# Nanobody mutants against a Kazal-like domain from Astyanax mexicanus

The nanobody covers a loop and an adjoining strand of the target, a Kazal-like domain-containing protein from Astyanax mexicanus. This surface offers nonpolar side chains and exposed backbone. All structures and effects on binding are computed, and none has been checked by experiment.

Target: MCLLLTFSVDAEDKSRLYRRPACGDMSMNHACPLNYSPVCGNDGVTYPNECALCVHRLHTNSDVLIVKEGGC

Starting nanobody: QVQLVESGGGLVQAGGSLRLSCAASGLTGSPNTMGWFRQAPGKEREFVAAISSLGGTNYADSVKGRFTISRDNSKNTQYLQMNSLKPEDTAVYYCAAQLFVPSRGKPMKLYWGQGTQVTVSS

Predicted complex (target, then binder):
């Protein structure tokens, strides 16, 4: 019983459950390669690919994570 | 109705040059990213080049130093200057444009042209 409660506390750290995008060093004007490999951000937005999510993070200075592969 | 129309394809000798154009019509705004893909017979479509609305460019390794992408945002038109062409550049070249607003419930739009043939003879 107590172990399940401690596991519930760990589930509040959503960074362990969501994938952090591999953005690397990216400039403000970066051009993504236009492939369609959608990812779902934890902001509820379907991004056309991980690169587009990375550009959004840079432009908005946000920490959007990937909830799942594919659209929301 | 959104349309992307490619032009400038044709037959050229190895070492030659071609300039492809892609004009977009019917768009309600400027695309975030415009670019080119190509597909040779029996192969999967592959990325060639992209240009962002801010002017940044990205190229496939196989074309770096030989191809140059540019865009005219006032005309929603992009260009691909292809220099030092090789027989392995032979493919149908497809223009693409992406309109994407990072907003909940707003779908991304990716538009394609019908393609233009580029044939490089040895």
């Amino acid at each position: 019983m107590c172990l399940l409660l401690t596991f519930s506390v760990d589930a509040e750290d959503k960074s362990r459950l969501y994938r952090r995008p591999a953005c690397g060093d990216m400039s403000m004007n970066h051009a993504c390669p236009l492939n369609y490999s959608p990812v779902c951000g934890n902001d509820g937005v379907t991004y056309p690919n991980e690169c587009a999510l990375c550009v959004h993070r840079l432009h908005t200075n946000s920490d959007v994570l990937i909830v799942k592969e594919g659209g929301c | 109705q959104v349309q992307l129309v490619e032009s400038g394809g044709g037959l050229v000798q190895a070492g030659g040059s071609l300039r492809l154009s892609c004009a977009a019509s019917g768009l309600t705004g400027s695309p975030n990213t415009m670019g080119w893909f190509r597909q040779a017979p029996g192969k999967e479509r592959e990325f060639v080049a992209a240009i962002s609305s801010l002017g940044g460019t990205n190229y496939a390794d196989s074309v770096k130093g030989r191809f140059t992408i540019s865009r005219d945002n006032s005309k929603n038109t992009q260009y691909l200057q292809m220099n030092s062409l090789k027989p392995e550049d032979t493919a149908v070249y497809y223009c693409a444009a992406q309109l994407f607003v990072p907003s909940r419930g707003k779908p991304m739009k990716l538009y394609w042209g019908q393609g233009t043939q580029v044939t490089v003879s040895s």

Numbering is sequential along each chain rather than by an antibody scheme. Every mutation is in the binder, and each mutant is built from and compared with the incumbent, the best design so far.

## 1. Position 98

After mutation of glutamine 98 to lysine in CDR3, the binder is predicted to lose much affinity. Gln98 lies against target Leu34 and Pro48, whereas the mutant cannot be placed reliably. This nonpolar patch probably accommodates a charge poorly.

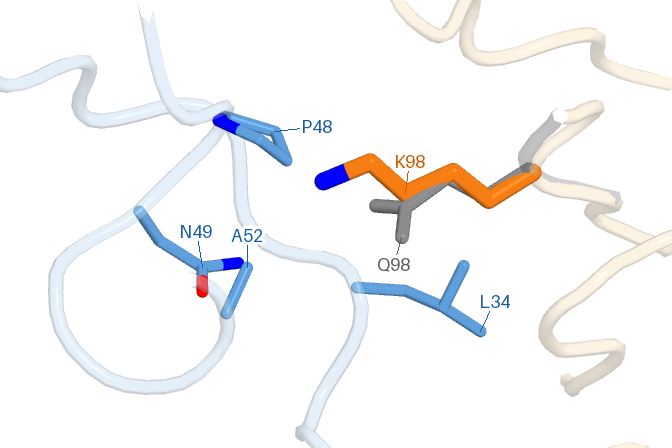
Glutamine 98 to lysine, overlaid on the earlier pose near target Leu34 and Pro48, with the old side chain gray, the new orange and target residues blue. Each close-up shows one of several predicted models, with close polar atoms joined by dashes; some don't hold up in repeat predictions, and the text doesn't count them.

## 2. Position 34

The modeled effect of methionine 34 to tryptophan in CDR1 is favorable, making this mutant the incumbent. Either side chain only grazes target Leu34, but binder Gly56 gains a backbone-to-backbone hydrogen bond with target Asn29. The benefit may therefore be indirect.

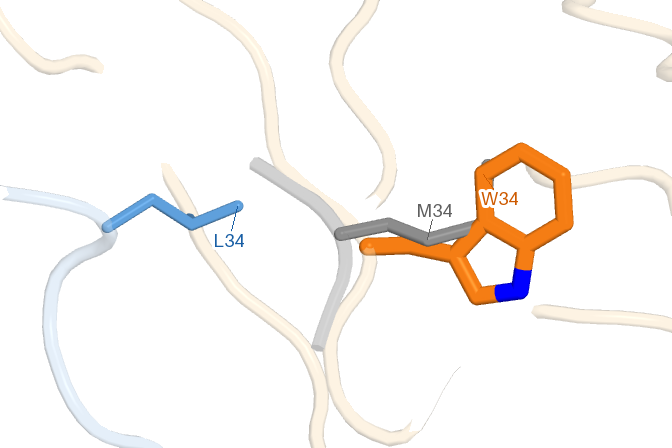
Methionine 34 to tryptophan beside target Leu34.

## 3. Position 50

Alanine 50 to tryptophan in CDR2 is expected to weaken the complex greatly. Ala50 sits at the edge of contact with target Ala31, Cys32 and Leu34, and the mutant has no dependable binding geometry. An indole ring probably needs more room than this loop leaves.

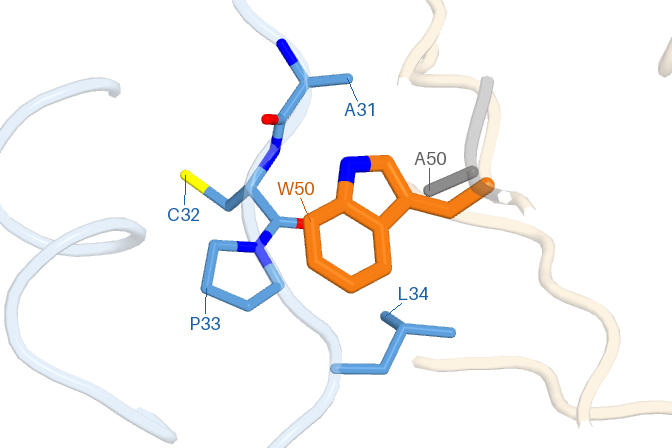
Alanine 50 to tryptophan beside target residues Ala31 through Leu34.

## 4. Positions 54 and 100

With leucine 54 to glycine in CDR2 and phenylalanine 100 to tyrosine in CDR3, predicted affinity falls sharply. Leu54 rests on target Asn29, and Phe100 on target Val45, Tyr47 and Pro48. No convincing complex emerges. Either the removed side chain or the added hydroxyl could be responsible.

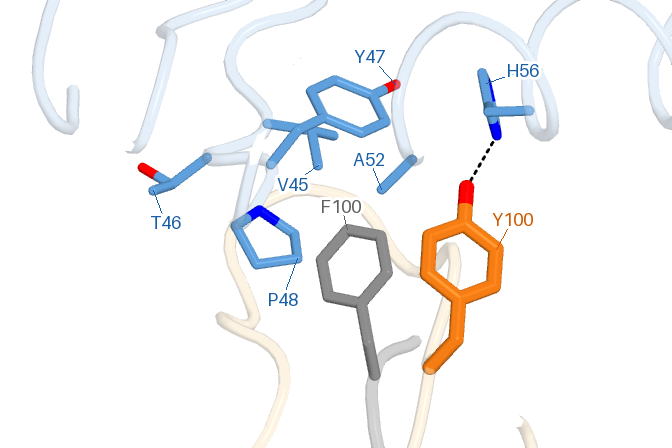
Phenylalanine 100 to tyrosine near target Val45, Tyr47 and Pro48.

## 5. Positions 54, 100, 106 and 108

Leucine 54 to glycine and phenylalanine 100 to tyrosine, joined by lysine 106 to proline and methionine 108 to tyrosine in CDR3, have a strongly unfavorable computed effect. Lys106 has no persistent contact, while Met108 meets target Tyr36 and Pro48. The mutant's placement is again uncertain, so the added mutations do not rescue the pair.

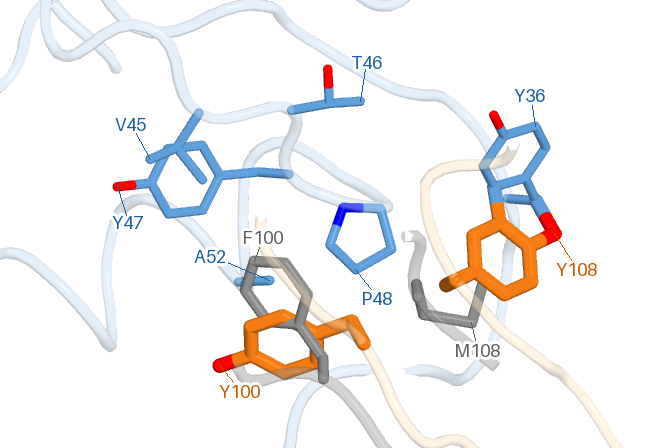
Methionine 108 to tyrosine and phenylalanine 100 to tyrosine near target Tyr36, Tyr47 and Pro48.

## 6. Positions 35, 97, 100 and 106

Glycine 35 to aspartate in CDR1, with alanine 97 to serine, phenylalanine 100 to isoleucine and lysine 106 to glutamate in CDR3, is expected to strengthen the complex. All are carried forward.

Where Gly35 only skims target Leu34, Asp35 presses against Pro33 and Leu34 and hydrogen-bonds to the Leu34 backbone, a natural partner for a carboxylate. Position 97 stays marginal, Ile100 gives up the phenylalanine's contacts, and Glu106 brushes target Val45 and Thr46. Binder Phe37, Ala50 and Met108 gain packing on target Asn35, Ala31 and Tyr47, respectively. The Gly56 hydrogen bond disappears, as do contacts with target Gly44 and His56. Asp35 is a plausible contributor, but its effect is not isolated.

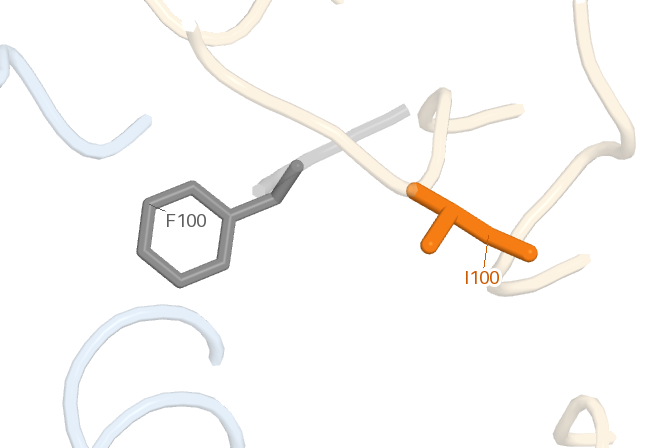
Phenylalanine 100 to isoleucine, with the old binder overlaid on the new pose and no target residue close enough to draw.

## 7. Position 32

After asparagine 32 to tyrosine in CDR1, the binder is predicted to lose affinity. Neither residue engages the target steadily, and binder Met108 gains packing on target Val45. The contacts do not explain the loss.

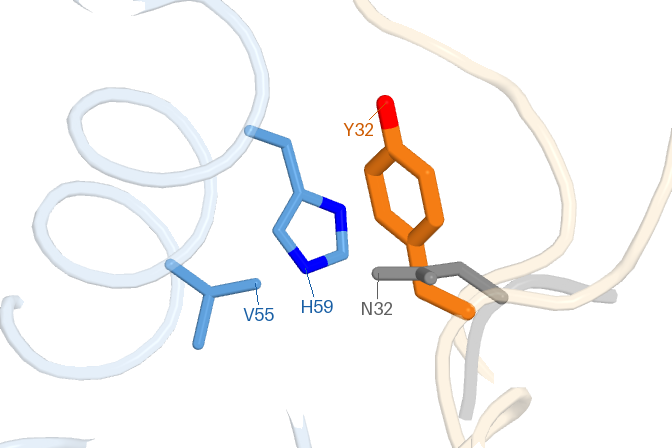
Asparagine 32 to tyrosine, shown with target Val55 and His59.

## 8. Positions 97 and 98

The computed effect of serine 97 to glycine and glutamine 98 to leucine is favorable, and this mutant becomes the incumbent. Position 97 remains barely in contact with target Leu34. Gln98 by now packs only against Leu34, whereas Leu98 also reaches target Pro48. A hydrophobic side chain plausibly suits this patch, consistent with the lysine result, although Gly97 may contribute.

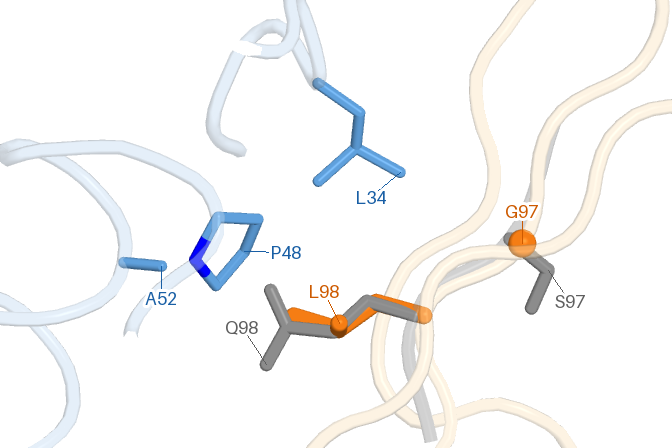
Glutamine 98 to leucine and serine 97 to glycine near target Leu34 and Pro48.

## 9. Positions 52, 54, 97 and 105

Serine 52 to threonine and leucine 54 to tyrosine in CDR2, with glycine 97 to aspartate and glycine 105 to glutamate in CDR3, are expected to weaken the complex substantially. Ser52 hydrogen-bonds to the backbone of target Asn29, and Thr52 still bonds to that residue. Tyr54 leaves target Met28 and Asn29 for His59, while the new acids make little or no contact. CDR3 gains packing on target His56 and His59 but loses contacts with Val45 and Tyr36, and binder Thr33 releases target Leu34. Contacts on the helix apparently do not make up for these losses.

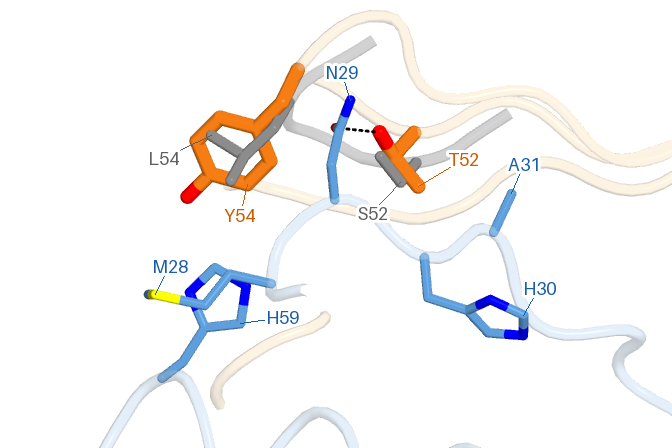
Serine 52 to threonine and leucine 54 to tyrosine near target Met28, Asn29, Ala31 and His59.

## 10. Positions 33 and 108

With threonine 33 to tyrosine in CDR1 and methionine 108 to tyrosine, predicted affinity declines. Tyr33 keeps the contact with target Leu34, and Tyr108 retains target Tyr47 and Pro48 while exchanging His56 for Val45. Binder Gly105 gains a backbone hydrogen bond with target Thr46, but Leu54 loses target Met28. The bulkier rings may shift the fit.

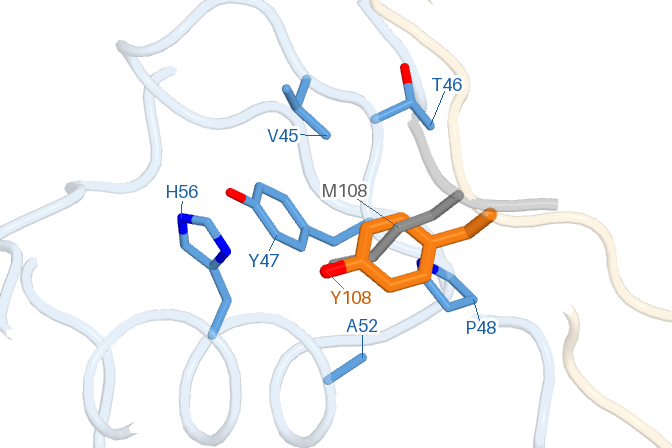
Methionine 108 to tyrosine near target Val45, Tyr47, Pro48 and His56.

## 11. Positions 35 and 96

Aspartate 35 to valine, with alanine 96 to valine in CDR3, has a strongly unfavorable modeled effect. The mutant yields no trustworthy complex. Valine cannot reproduce the aspartate's hydrogen bond to the backbone of target Leu34, although added bulk at position 96, where alanine grazes the same leucine, could also matter.

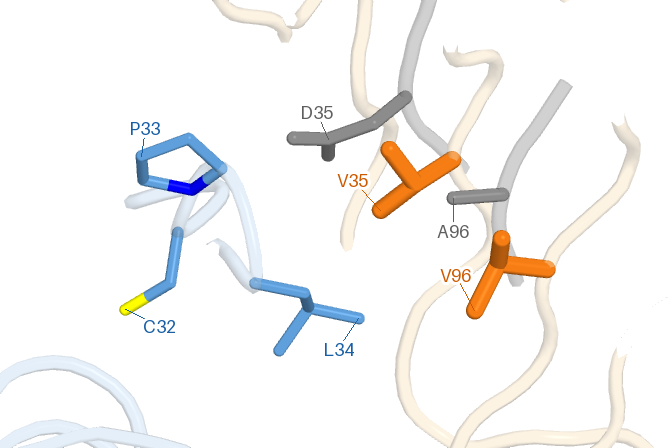
Aspartate 35 to valine and alanine 96 to valine near target Cys32, Pro33 and Leu34.

## 12. Positions 50, 97, 108 and 110

Alanine 50 to leucine, glycine 97 to leucine, methionine 108 to isoleucine and leucine 110 to phenylalanine are together expected to weaken the complex severely. In the incumbent, Ala50 fits against target Ala31, Gly97 skims Leu34, Met108 covers Tyr47, Pro48 and His56, and Leu110 in CDR3 meets Leu34 and Tyr36. The mutant's orientation is unresolved. Crowding is plausible, as with tryptophan at position 50.

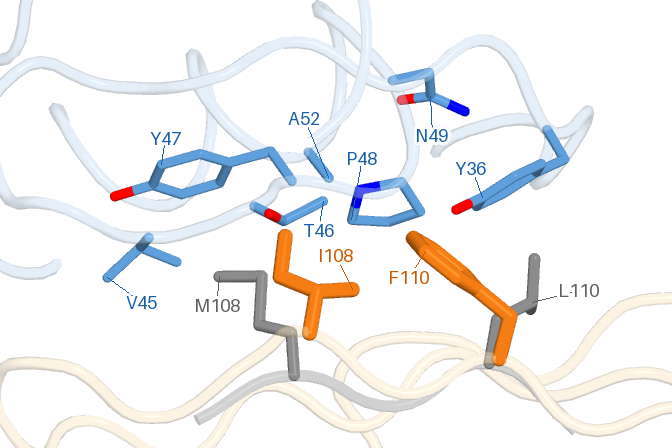
Methionine 108 to isoleucine and leucine 110 to phenylalanine, overlaid on the earlier pose near target Tyr36, Tyr47 and Pro48.

## 13. Positions 51 and 58

After isoleucine 51 to alanine and asparagine 58 to serine in CDR2, the binder shows a large predicted loss of affinity. Position 51 stays peripheral. Ser58 preserves the hydrogen bond to the backbone of target Ala31 but not the asparagine's packing there, and binder Leu110 loses target Tyr36. The smaller residues may support the interface less well.

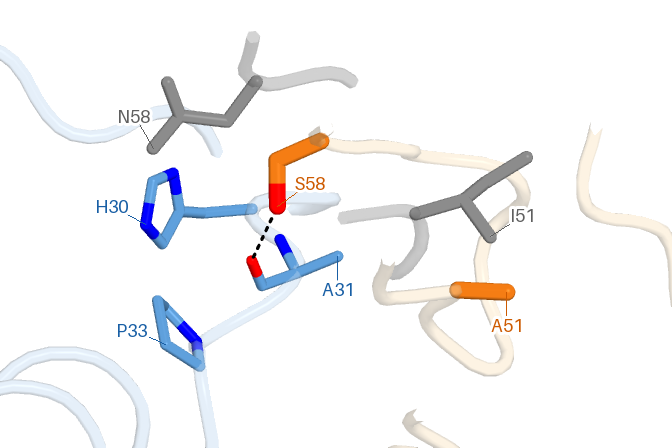
Asparagine 58 to serine and isoleucine 51 to alanine near target His30, Ala31 and Pro33.

## 14. Position 52

The computed effect of serine 52 to arginine is strongly unfavorable. The serine nestles against target Ala31 while bonding to the Asn29 backbone, and the mutant lacks a credible docked arrangement. Arginine is probably too long for this close approach.

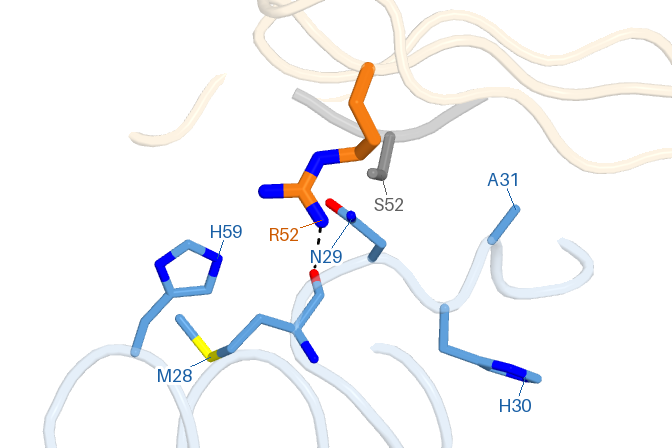
Serine 52 to arginine near target Asn29 and Ala31.

## 15. Positions 33, 51, 52 and 110

Threonine 33 to asparagine, isoleucine 51 to leucine, serine 52 to alanine and leucine 110 to proline are expected to weaken the complex considerably. Asn33 keeps target Leu34 and adds a hydrogen bond to the Cys32 backbone, Leu51 remains peripheral, and Pro110 adds target Pro48 to its contacts. Binder Pro107 moves from target Val45 to Thr46, with which Met108 gains a backbone hydrogen bond. Binder Ala52, lacking a hydroxyl, loses the bond to target Asn29, which may help outweigh these gains.

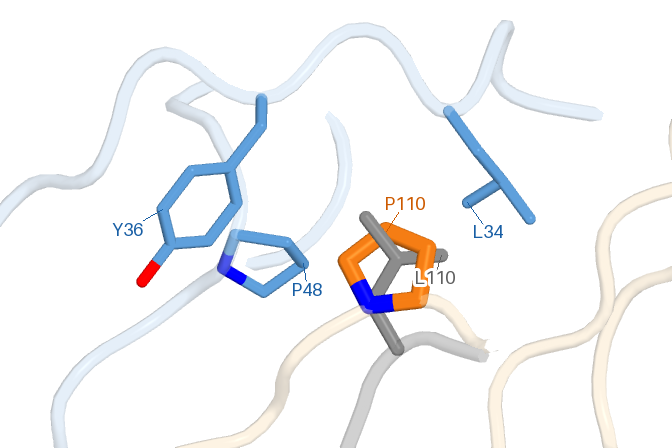
Leucine 110 to proline near target Leu34, Tyr36 and Pro48.

## 16. Position 56

With glycine 56 to serine in CDR2, predicted affinity drops steeply. Gly56 lightly touches target Asn29 and Ala31. Ser56 packs against Asn29, but binder Leu54 loses target Met28 and Leu98 loses target Pro48. Even a small side chain here may displace the binder or strain its loop.

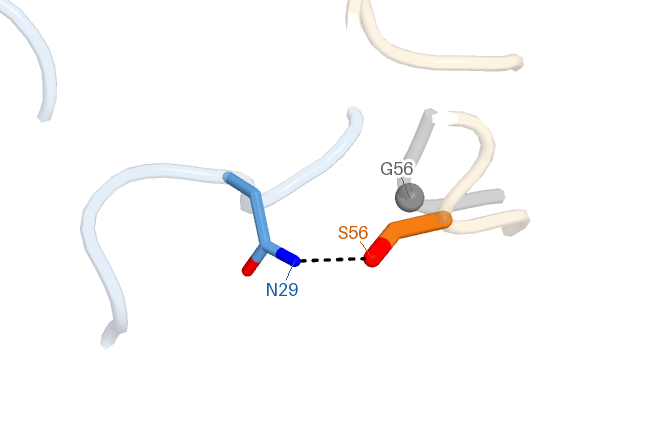
Glycine 56 to serine beside target Asn29.

## What the target favors

The best design is mutant 8, with a confidently modeled interface and far better predicted binding than the start. It carries Trp34, Asp35, Gly97, Leu98, Ile100 and Glu106.

Final nanobody: QVQLVESGGGLVQAGGSLRLSCAASGLTGSPNTWDWFRQAPGKEREFVAAISSLGGTNYADSVKGRFTISRDNSKNTQYLQMNSLKPEDTAVYYCAGLLIVPSRGEPMKLYWGQGTQVTVSS

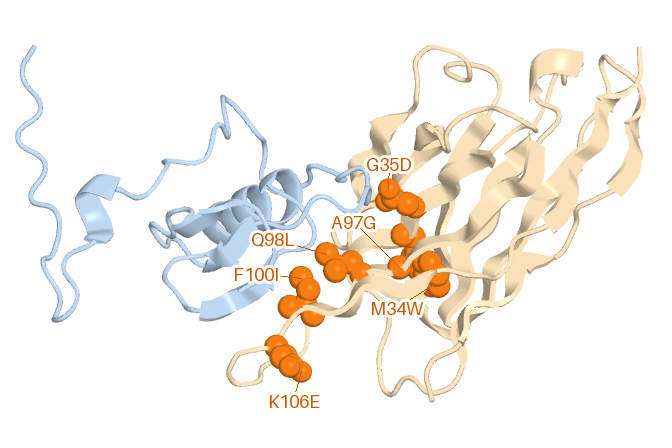
The final complex, with the target pale blue, the binder pale orange and side chains that differ from the start as orange spheres.

The predictions favor enclosing target Leu34 with binder Thr33, Phe37, Leu98 and Leu110, while framework Phe47 covers target Pro33. They favor short polar side chains facing the loop's backbone, with binder Asp35, Ser52 and Asn58 bonding to target Leu34, Asn29 and Ala31, respectively. Nonpolar residues complete the modeled interface: binder Leu54 on target Met28 and Asn29, and Leu98, Pro107 and Met108 across the strand and Pro48.

The predictions also favor keeping binder Ala50 small and Gly56 as glycine. They disfavor tryptophan at binder position 50, arginine at 52, lysine at 98 and tyrosine at 32, and they give little support to new contacts gained at the expense of those on the target loop.